# Editing an antibody Fv against a 2Fe-2S iron-sulfur cluster-binding protein from Eubacteriales

Target: MKGNVVTLTSNNRETILKIAKEQNIKIKSFCKRGICGRCLVKVIDGNVSRPTEKEIKKIGQSGIKEGYRLACQTQFSGRLKLEV

Starting Fv, numbered sequentially along each chain: VH: EVQLQESGPSLVKPSQTLSLTCSVTGDSVTSDLWSWIRKFPGNKLEYMGYIDDDGSTGYHPSLKSRISITRDTSKNQYYLQLNSVTTEDTATYYCASEDGEVWGAGTTVTVSS VL: DIVLTQSPATLSVTPGDSVSLSCRASQSVDISLHWYQQKSHESPRLLIKYATNRESGIPSRFSGSGSGTDFTLSINSVETEDFGMYFCQQATSDLPTFGGGTKLEIK

Backbone model:
Amino acid sequence: MKGNVVTLTSNNRETILKIAKEQNIKIKSFCKRGICGRCLVKVIDGNVSRPTEKEIKKIGQSGIKEGYRLACQTQFSGRLKLEV
Amino acid sequence: EVQLQESGPSLVKPSQTLSLTCSVTGDSVTSDLWSWIRKFPGNKLEYMGYIDDDGSTGYHPSLKSRISITRDTSKNQYYLQLNSVTTEDTATYYCASEDGEVWGAGTTVTVSS
Amino acid sequence: DIVLTQSPATLSVTPGDSVSLSCRASQSVDISLHWYQQKSHESPRLLIKYATNRESGIPSRFSGSGSGTDFTLSINSVETEDFGMYFCQQATSDLPTFGGGTKLEIK
């Protein structure tokens, strides 16, 4: 994998996209509603919300198993390490 | 079931404006991202641009000076306008959902004198 | 621009053959690579999204593999309805781009 590895931290349960924006970490996005699939990230370490139906439909079970998620659909709190 | 249908002229003269309509049924034009894509003679596909659910647009850099994508929510339609056409704009034009799951049937436009 | 190079340009096969179509990206697109089929006089039809995720209603003889820059669409035991054009598309940038296509034709 060839992207940048970043660590996000949040005291509250928020989307990956929101926290990344607050920490000035660029993640591409169009719709912020899981429609376009442009906010793809790979979770390396940390606990995230369950995959949404939109994420499963868009990425597929295989991609989800490999750690791929949509930053606009995936929430976390605490520490999260991901590849953008 | 979402369906898309293109309509517009099949023949346009050089230097004129090509105007196409995509009619959306089975979904609201504001609930998804919608695209215009064209296929040239020789089977080359070009992504021309999109309009998103809040009305923002993105365009192919080579078309940016002469393309416009708009919508009319009351008619549930979105539109392509391509100014100053040349014979090189001869293609089959498709409307499609941005994710590529739904496509119109396509409309062939010839640019010729 | 991310350039997608498809090879070969043409595949001539007999029904029942198994084939592999290649798509190579000029830079990594991770898994954001999609495959389309287009038969004569039809619209493009999405086959595979995100490199491996077969679209609903697509026969299981179609499969996709790869990540990063090298991707393959495989058709196990080609059927007569499979002849036509195949395109890959990347969607990692603001503007998706398509490969030049592979024509699958009857030998």
């Amino acid at each position: 994998m060839k992207g940048n590895v970043v660590t996000l931290t949040s005291n509250n349960r928020e989307t990956i996209l929101k926290i990344a924006k607050e920490q000035n970490i660029k993640i591409k996005s169009f719709c912020k509603r899981g429609i376009c699939g442009r906010c793809l990230v790979k979770v390396i370490d940390g606990n995230v919300s369950r995959p949404t139906e939109k994420e499963i439909k868009k990425i597929g079970q295989s991609g989800i198993k490999e750690g791929y998620r949509l930053a606009c659909q995936t929430q976390f709190s605490g520490r999260l390490k991901l590849e953008v | 079931e979402v369906q898309l249908q293109e309509s517009g002229p099949s023949l346009v003269k050089p230097s004129q404006t090509l105007s196409l309509t995509c009619s959306v049924t089975g979904d609201s034009v504001t609930s998804d991202l919608w695209s215009w894509i064209r296929k040239f003679p020789g089977n080359k596909l070009e992504y021309m641009g999109y309009i998103d659910d809040d009305g923002s647009t993105g365009y192919h850099p080579s078309l940016k000076s002469r393309i416009s994508i708009t919508r009319d929510t009351s008619k549930n339609q979105y539109y392509l306008q391509l100014n100053s056409v040349t014979t090189e704009d001869t293609a089959t034009y498709y409307c499609a959902s941005e994710d590529g799951e739904v496509w119109g049937a396509g409309t062939t436009v010839t640019v010729s004198s | 621009d991310i350039v997608l190079t498809q090879s070969p340009a043409t595949l001539s096969v007999t029904p029942g053959d198994s084939v592999s179509l290649s798509c190579r990206a000029s830079q990594s697109v991770d898994i954001s690579l999609h495959w389309y089929q287009q038969k004569s006089h039809e619209s493009p039809r999405l086959l595979i999204k995100y490199a491996t995720n077969r679209e609903s209603g697509i026969p299981s003889r179609f499969s996709g593999s790869g990540s990063g820059t090298d991707f393959t669409l495989s058709i196990n035991s080609v059927e007569t309805e499979d002849f036509g054009m195949y395109f890959c598309q990347q969607a990692t940038s603001d503007l998706p781009t398509f490969g030049g296509g592979t024509k699958l034709e009857i030998k």

All structures and binding outcomes here come from computation, not from experimental measurement.

## VL I31L and S32E

Problem: What happens when CDR-L1 takes both I31L and S32E?

Solution: The pair is predicted to be damaging. In the starting design, our first reference, VL Ile31 rests against target Tyr68 and VL Ser32 grazes target Leu40. The mutant has no reliable modelled pose. A charged glutamate may suit these nonpolar surroundings poorly, but the edits cannot be judged separately.

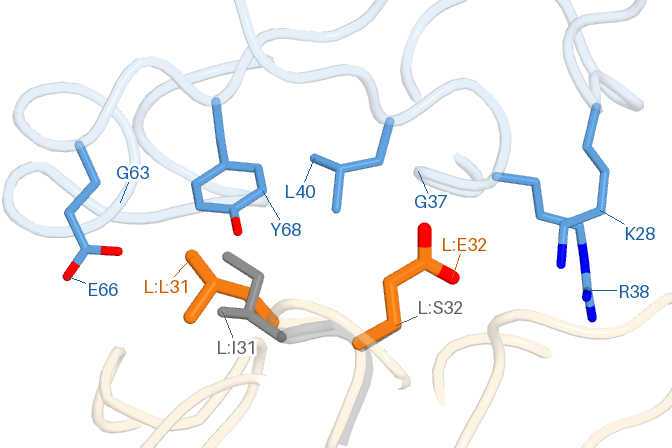
VL I31L and S32E near target Leu40 and Tyr68, with old side chains gray, new ones orange and target residues blue. Throughout, dashed lines are the polar contacts of just the one model drawn; the discussion ignores those that don't recur across predictions.

## VL T92H

Problem: How does histidine compare with threonine at VL 92 in CDR-L3?

Solution: T92H is predicted to be advantageous, and this mutant becomes the reference. Both residues hydrogen-bond to target Lys28 through their own backbone, so the contacts leave the gain unexplained.

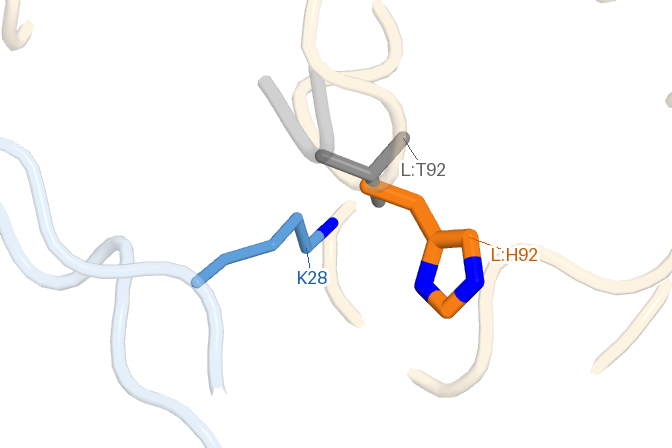
VL T92H beside target Lys28.

## VH E98D

Problem: What does shortening this CDR-H3 acid with E98D do?

Solution: The edit is predicted to be tolerated, with little change, and the reference stays. VH Asp98 forms the same salt bridge with target Arg38 as glutamate does, suggesting that either length can bring a negative charge within reach.

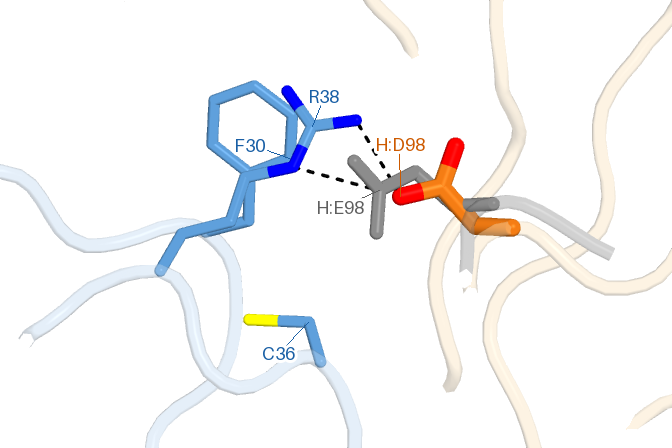
VH E98D with target Phe30, Cys36 and Arg38.

## VL A91T

Problem: How does the larger, branched threonine fare at VL 91 in CDR-L3?

Solution: Predictions class A91T as tolerated, about level with the reference, and it is not adopted. Alanine and threonine both lie against target Arg38. There seems to be room for the extra atoms, but no clear benefit.

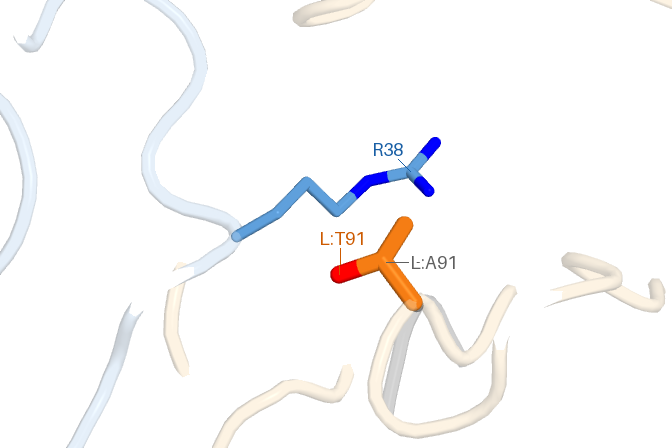
VL A91T beside target Arg38.

## VL N53L and S93Q

Problem: What follows from combining N53L in CDR-L2 with S93Q in CDR-L3?

Solution: The combination is predicted to be severely damaging and is dropped. In the reference, VL Asn53 hydrogen-bonds to the backbone of target Lys57 and Lys58 and touches Ile59 and Gly60, while the backbone of VL Ser93 bonds to target Arg38. The mutant cannot be placed with confidence. Leucine has no polar group to replace the asparagine amide, a plausible cost, although S93Q may contribute.

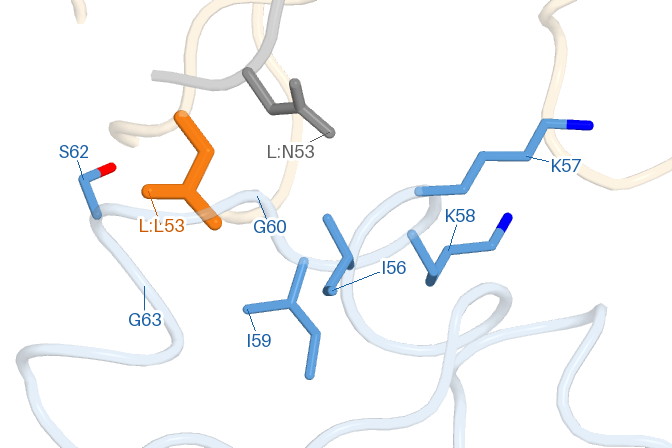
VL N53L beside the target stretch from Ile56 to Gly60.

## VH E98D and VL H92E

Problem: How does VH E98D behave alongside a new acid, VL H92E?

Solution: Together they are predicted to be damaging, so the reference stands. It has a salt bridge from VH Glu98 to target Arg38 and a backbone hydrogen bond from VL His92 to target Lys28; the mutant's pose is too uncertain to assess either. Since E98D alone changes little, suspicion falls on H92E or the pairing. A nearby lysine does not guarantee that an acid will help.

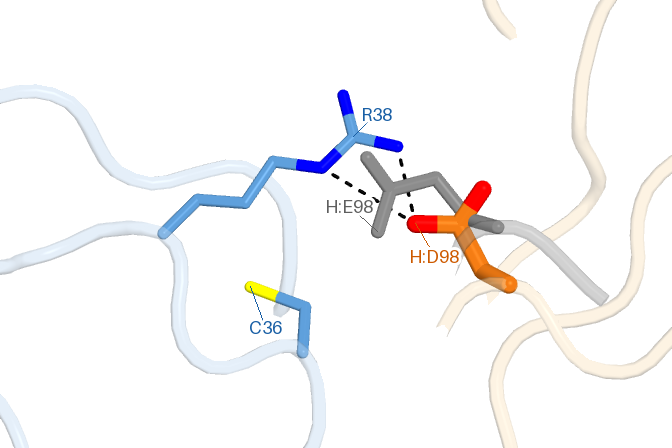
VH E98D with target Cys36 and Arg38.

## VL T52S

Problem: What is the effect of removing a methyl group in CDR-L2 with T52S?

Solution: This edit is predicted to be tolerated, making no real difference, and is not carried forward. Either residue at VL 52 only brushes target Ser62, so the methyl probably contributes little.

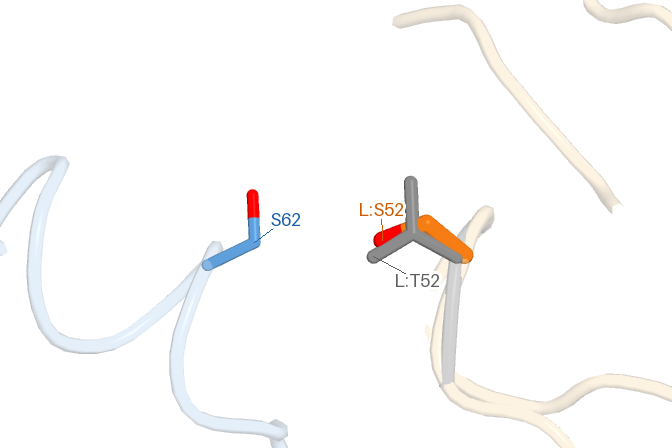
VL T52S near target Ser62.

## VL S93L

Problem: How does leucine compare with the small, polar serine at VL 93?

Solution: Damaging is the prediction for S93L, and serine stays. VL Ser93 uses its backbone to hydrogen-bond to target Arg38, whereas the mutant yields no dependable pose. Leucine has the same backbone groups, so any disruption may be indirect, through crowding or a changed loop shape.

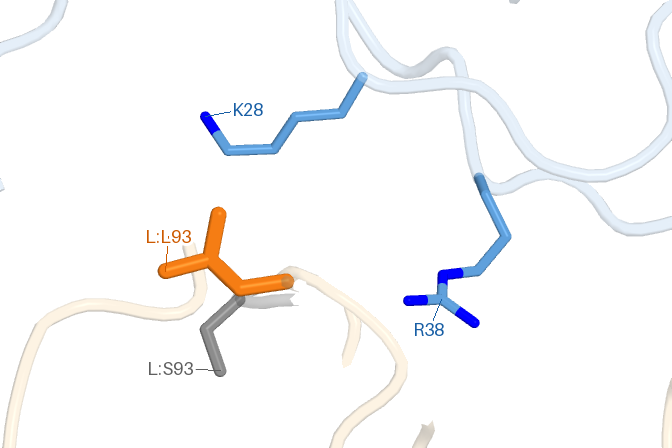
VL S93L with target Lys28 and Arg38.

## VL N53Y

Problem: What happens with an aromatic residue at VL 53, through N53Y alone?

Solution: The mutant is rejected, as the edit is predicted to be severely damaging. VL Asn53 bonds to the backbone of target Lys57 and Lys58, and no trustworthy pose emerges with tyrosine. Tyrosine can form hydrogen bonds, but its hydroxyl sits at the far end of a bulky ring. Taken with the leucine mutant, this suggests that the site needs a compact polar group with the right geometry.

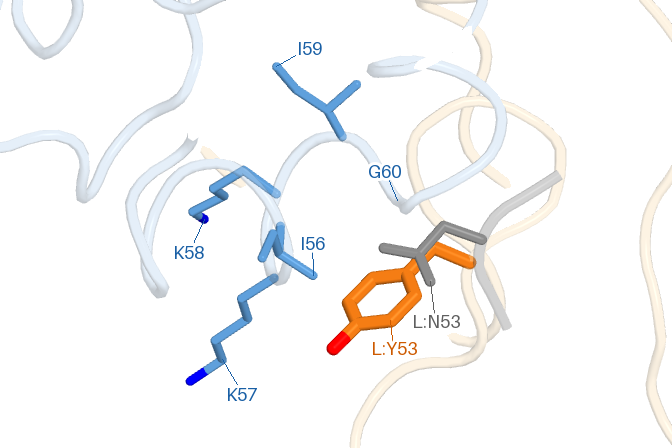
VL N53Y beside target Lys57, Lys58, Ile59 and Gly60.

## VL D30L

Problem: What does exchanging an acid for a hydrophobic side chain, D30L, do in CDR-L1?

Solution: D30L is predicted to be strongly advantageous, giving a new reference. VL Asp30 touches only target Tyr68, while leucine nestles against Leu40, Val41, Tyr68, Glu83 and Val84 on the target's strands. It probably buries a largely nonpolar patch while removing a negative charge near Glu83.

Other contacts shift too. VH Glu98 now meets target Cys36 and VL Thr69 meets target Met1, while VH Leu33 leaves target Cys31 and Cys36, and VH Glu101 loses its salt bridge to target Lys58.

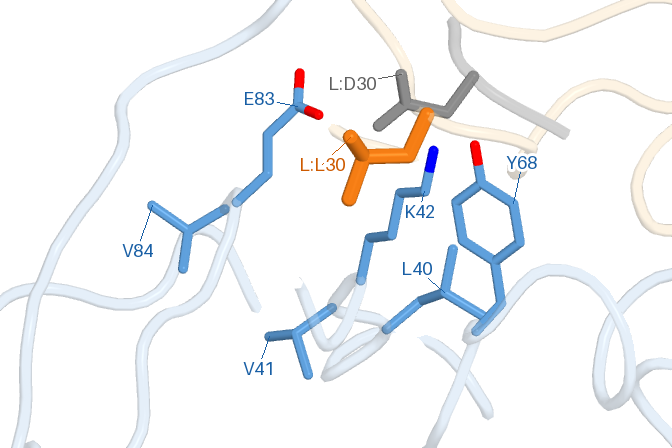
VL D30L with target Leu40, Val41, Tyr68, Glu83 and Val84.

## VL L30Q

Problem: How does the neutral but polar glutamine fare at VL 30?

Solution: L30Q is predicted to be damaging, and leucine remains. Of the target patch that leucine covers, glutamine reaches only Tyr68. A hydrogen bond gained between VL Tyr50 and the backbone of target Gly37 does not compensate. Being uncharged is apparently not enough here; nonpolar contact seems to matter.

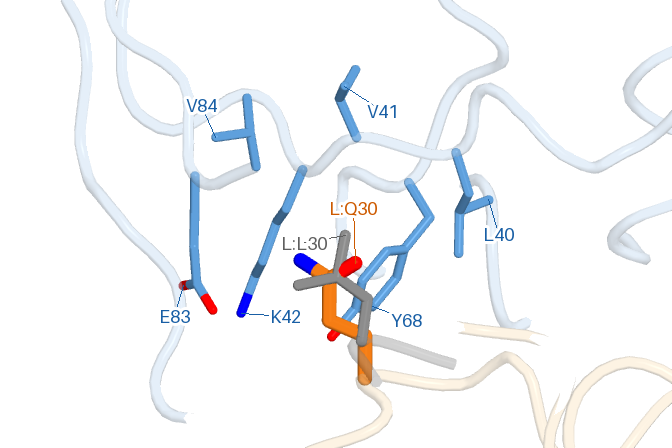
VL L30Q with target Leu40, Val41, Tyr68, Glu83 and Val84.

## VL S32Q and H92L

Problem: What results from pairing S32Q in CDR-L1 with H92L in CDR-L3?

Solution: These edits are predicted to be severely damaging, and neither is kept. VL Gln32 presses on target Leu40, which serine only skims, and bonds to the backbone of target Gly37, as VL Tyr50 now does. VL Leu92 makes a backbone hydrogen bond to target Lys28, against which histidine rests in the reference. However, VL Leu30 loses target Val84 and VL Ile31 loses target Leu40. The new bonds may come at the expense of hydrophobic fit, though neither edit is isolated.

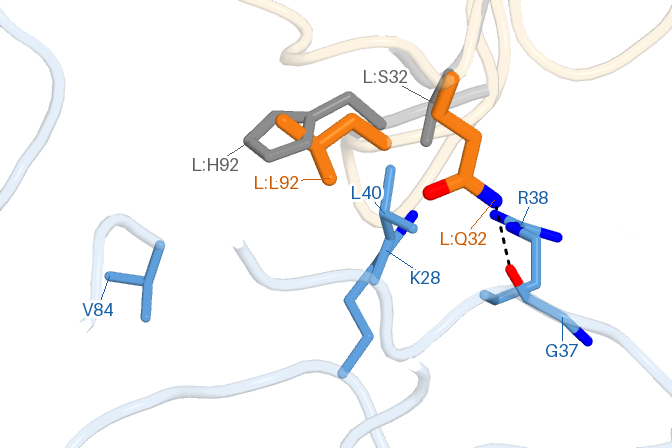
VL S32Q and H92L with target Lys28, Gly37, Arg38, Leu40 and Val84.

## VH D53I and VL I31D

Problem: What if CDR-H2 loses an acid through VH D53I while CDR-L1 gains one through VL I31D?

Solution: The prediction is severely damaging, leaving the reference in place. There, VH Asp53 forms a salt bridge with target Arg33, and VL Ile31 lies against target Leu40 and Tyr68. The mutant's placement is unreliable. Either edit could be responsible: isoleucine cannot pair with arginine's charge, and aspartate is costly to bury against nonpolar groups.

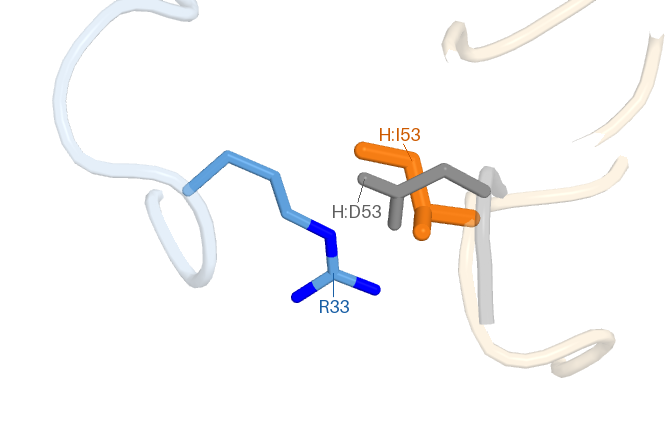
VH D53I near target Arg33, with the mutant overlaid on the reference pose.

## VL L30D and T52K

Problem: How does returning aspartate to VL 30 combine with T52K in CDR-L2?

Solution: This pairing is predicted to be severely damaging and is set aside. VL Lys52 forms a salt bridge with target Glu66, where threonine merely brushes target Ser62 and Gly63, and VH Glu101 regains its bridge to target Lys58. But VL Asp30 retains only Tyr68 from leucine's target patch and sits near the like charge of Glu83. Undoing D30L probably explains the loss; the value of T52K alone is unknown.

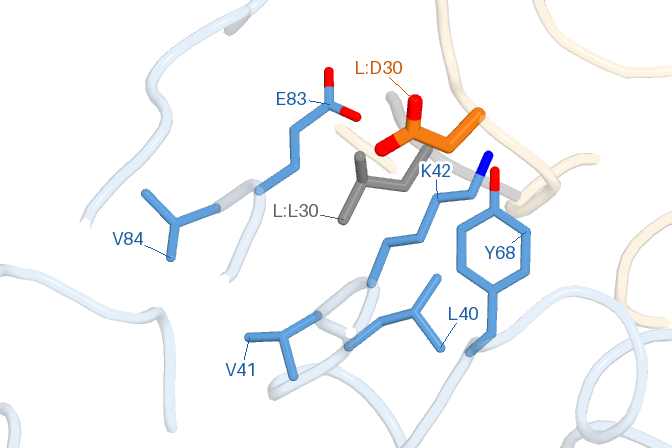
VL L30D with target Leu40, Val41, Tyr68, Glu83 and Val84.

## VL Q27G and L30F

Problem: What do Q27G and the larger hydrophobe of L30F do together in CDR-L1?

Solution: They are predicted to be severely damaging, so the reference holds. VL 27 has no persistent target contact as either residue. VL Phe30 keeps most of leucine's partners but misses target Val41, and VL Thr69 loses target Met1. These modest changes do not readily explain so large a drop. The ring may fit poorly, or glycine may loosen the loop.

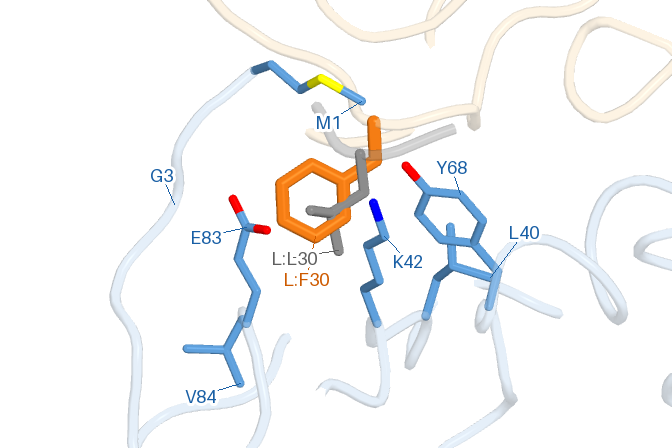
VL L30F with target Leu40, Tyr68, Glu83 and Val84.

## VH E98D and VL A91T

Problem: What happens when VH E98D and VL A91T are combined in the current reference?

Solution: The pair is predicted to be advantageous, and both edits are carried forward. VH Asp98 keeps the salt bridge to target Arg38 but gives up target Cys36, while VL Thr91 sits more fully against Arg38 than alanine does. VH Tyr47 gains a hydrogen bond to that arginine, VH Leu33 gains target Ile35 and Cys36, and VL Thr69 loses target Met1. Each edit alone was neutral before D30L, so the gain may reflect their cooperation, the changed background, or both.

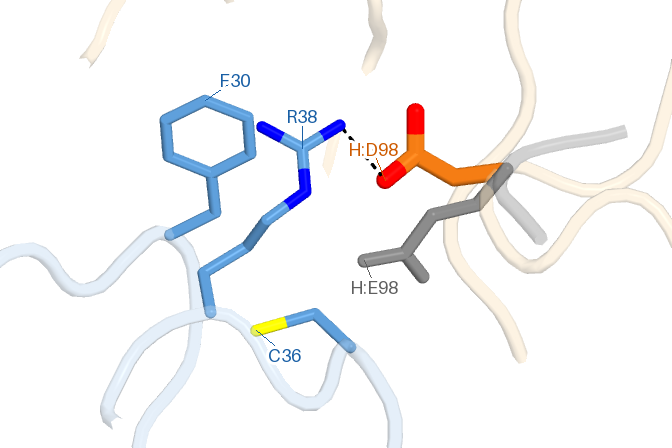
VH E98D with target Phe30, Cys36 and Arg38.

## The resulting design

The best design carries VH E98D and VL D30L, A91T and T92H. It is predicted to bind far better than the start, with a confidently modelled interface.

Its sequence: VH: EVQLQESGPSLVKPSQTLSLTCSVTGDSVTSDLWSWIRKFPGNKLEYMGYIDDDGSTGYHPSLKSRISITRDTSKNQYYLQLNSVTTEDTATYYCASDDGEVWGAGTTVTVSS VL: DIVLTQSPATLSVTPGDSVSLSCRASQSVLISLHWYQQKSHESPRLLIKYATNRESGIPSRFSGSGSGTDFTLSINSVETEDFGMYFCQQTHSDLPTFGGGTKLEIK

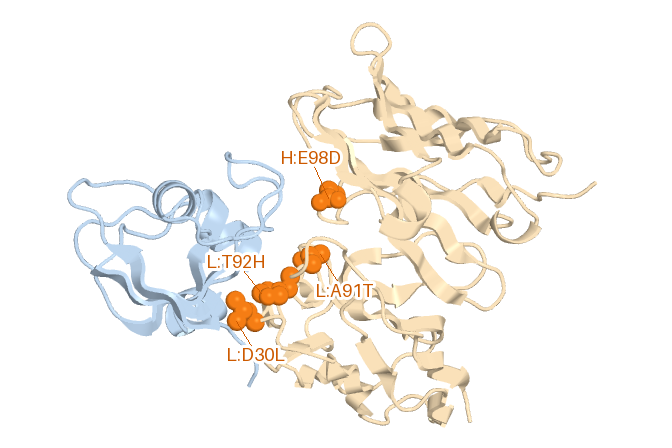
The whole complex, with the target pale blue, the binder pale orange and side chains that differ from the start as orange spheres.

## What this target wants

The predictions favor leucine at VL 30, covering the target patch around Leu40, Tyr68 and Val84, with hydrophobic VL Ile31 alongside. They also favor the compact amide of VL Asn53 against the backbone of target Lys57 and Lys58. Around target Arg38, the preferred arrangement has an acid at VH 98, a hydrogen bond from VH Tyr47, and contact from VL Thr91 and Pro96. Histidine at VL 92 and serine at VL 93 are favored for less clear reasons.

The modelled interface also pairs VH Asp53, VH Asp99 and VL Asp94 with target Arg33, Lys58 and Lys26, respectively. VH Leu33 and Tyr50 cover target Phe30, and VL Tyr50 lies against target Leu40 and Ile59. None of these binder residues is tested alone.

The predictions argue against aspartate or glutamine at VL 30, tyrosine at VL 53 and leucine at VL 93. Larger polar residues at VL 32 are suspect, though seen only in paired edits. Above all, they disfavor trading the hydrophobic fit of CDR-L1 for extra hydrogen bonds or salt bridges.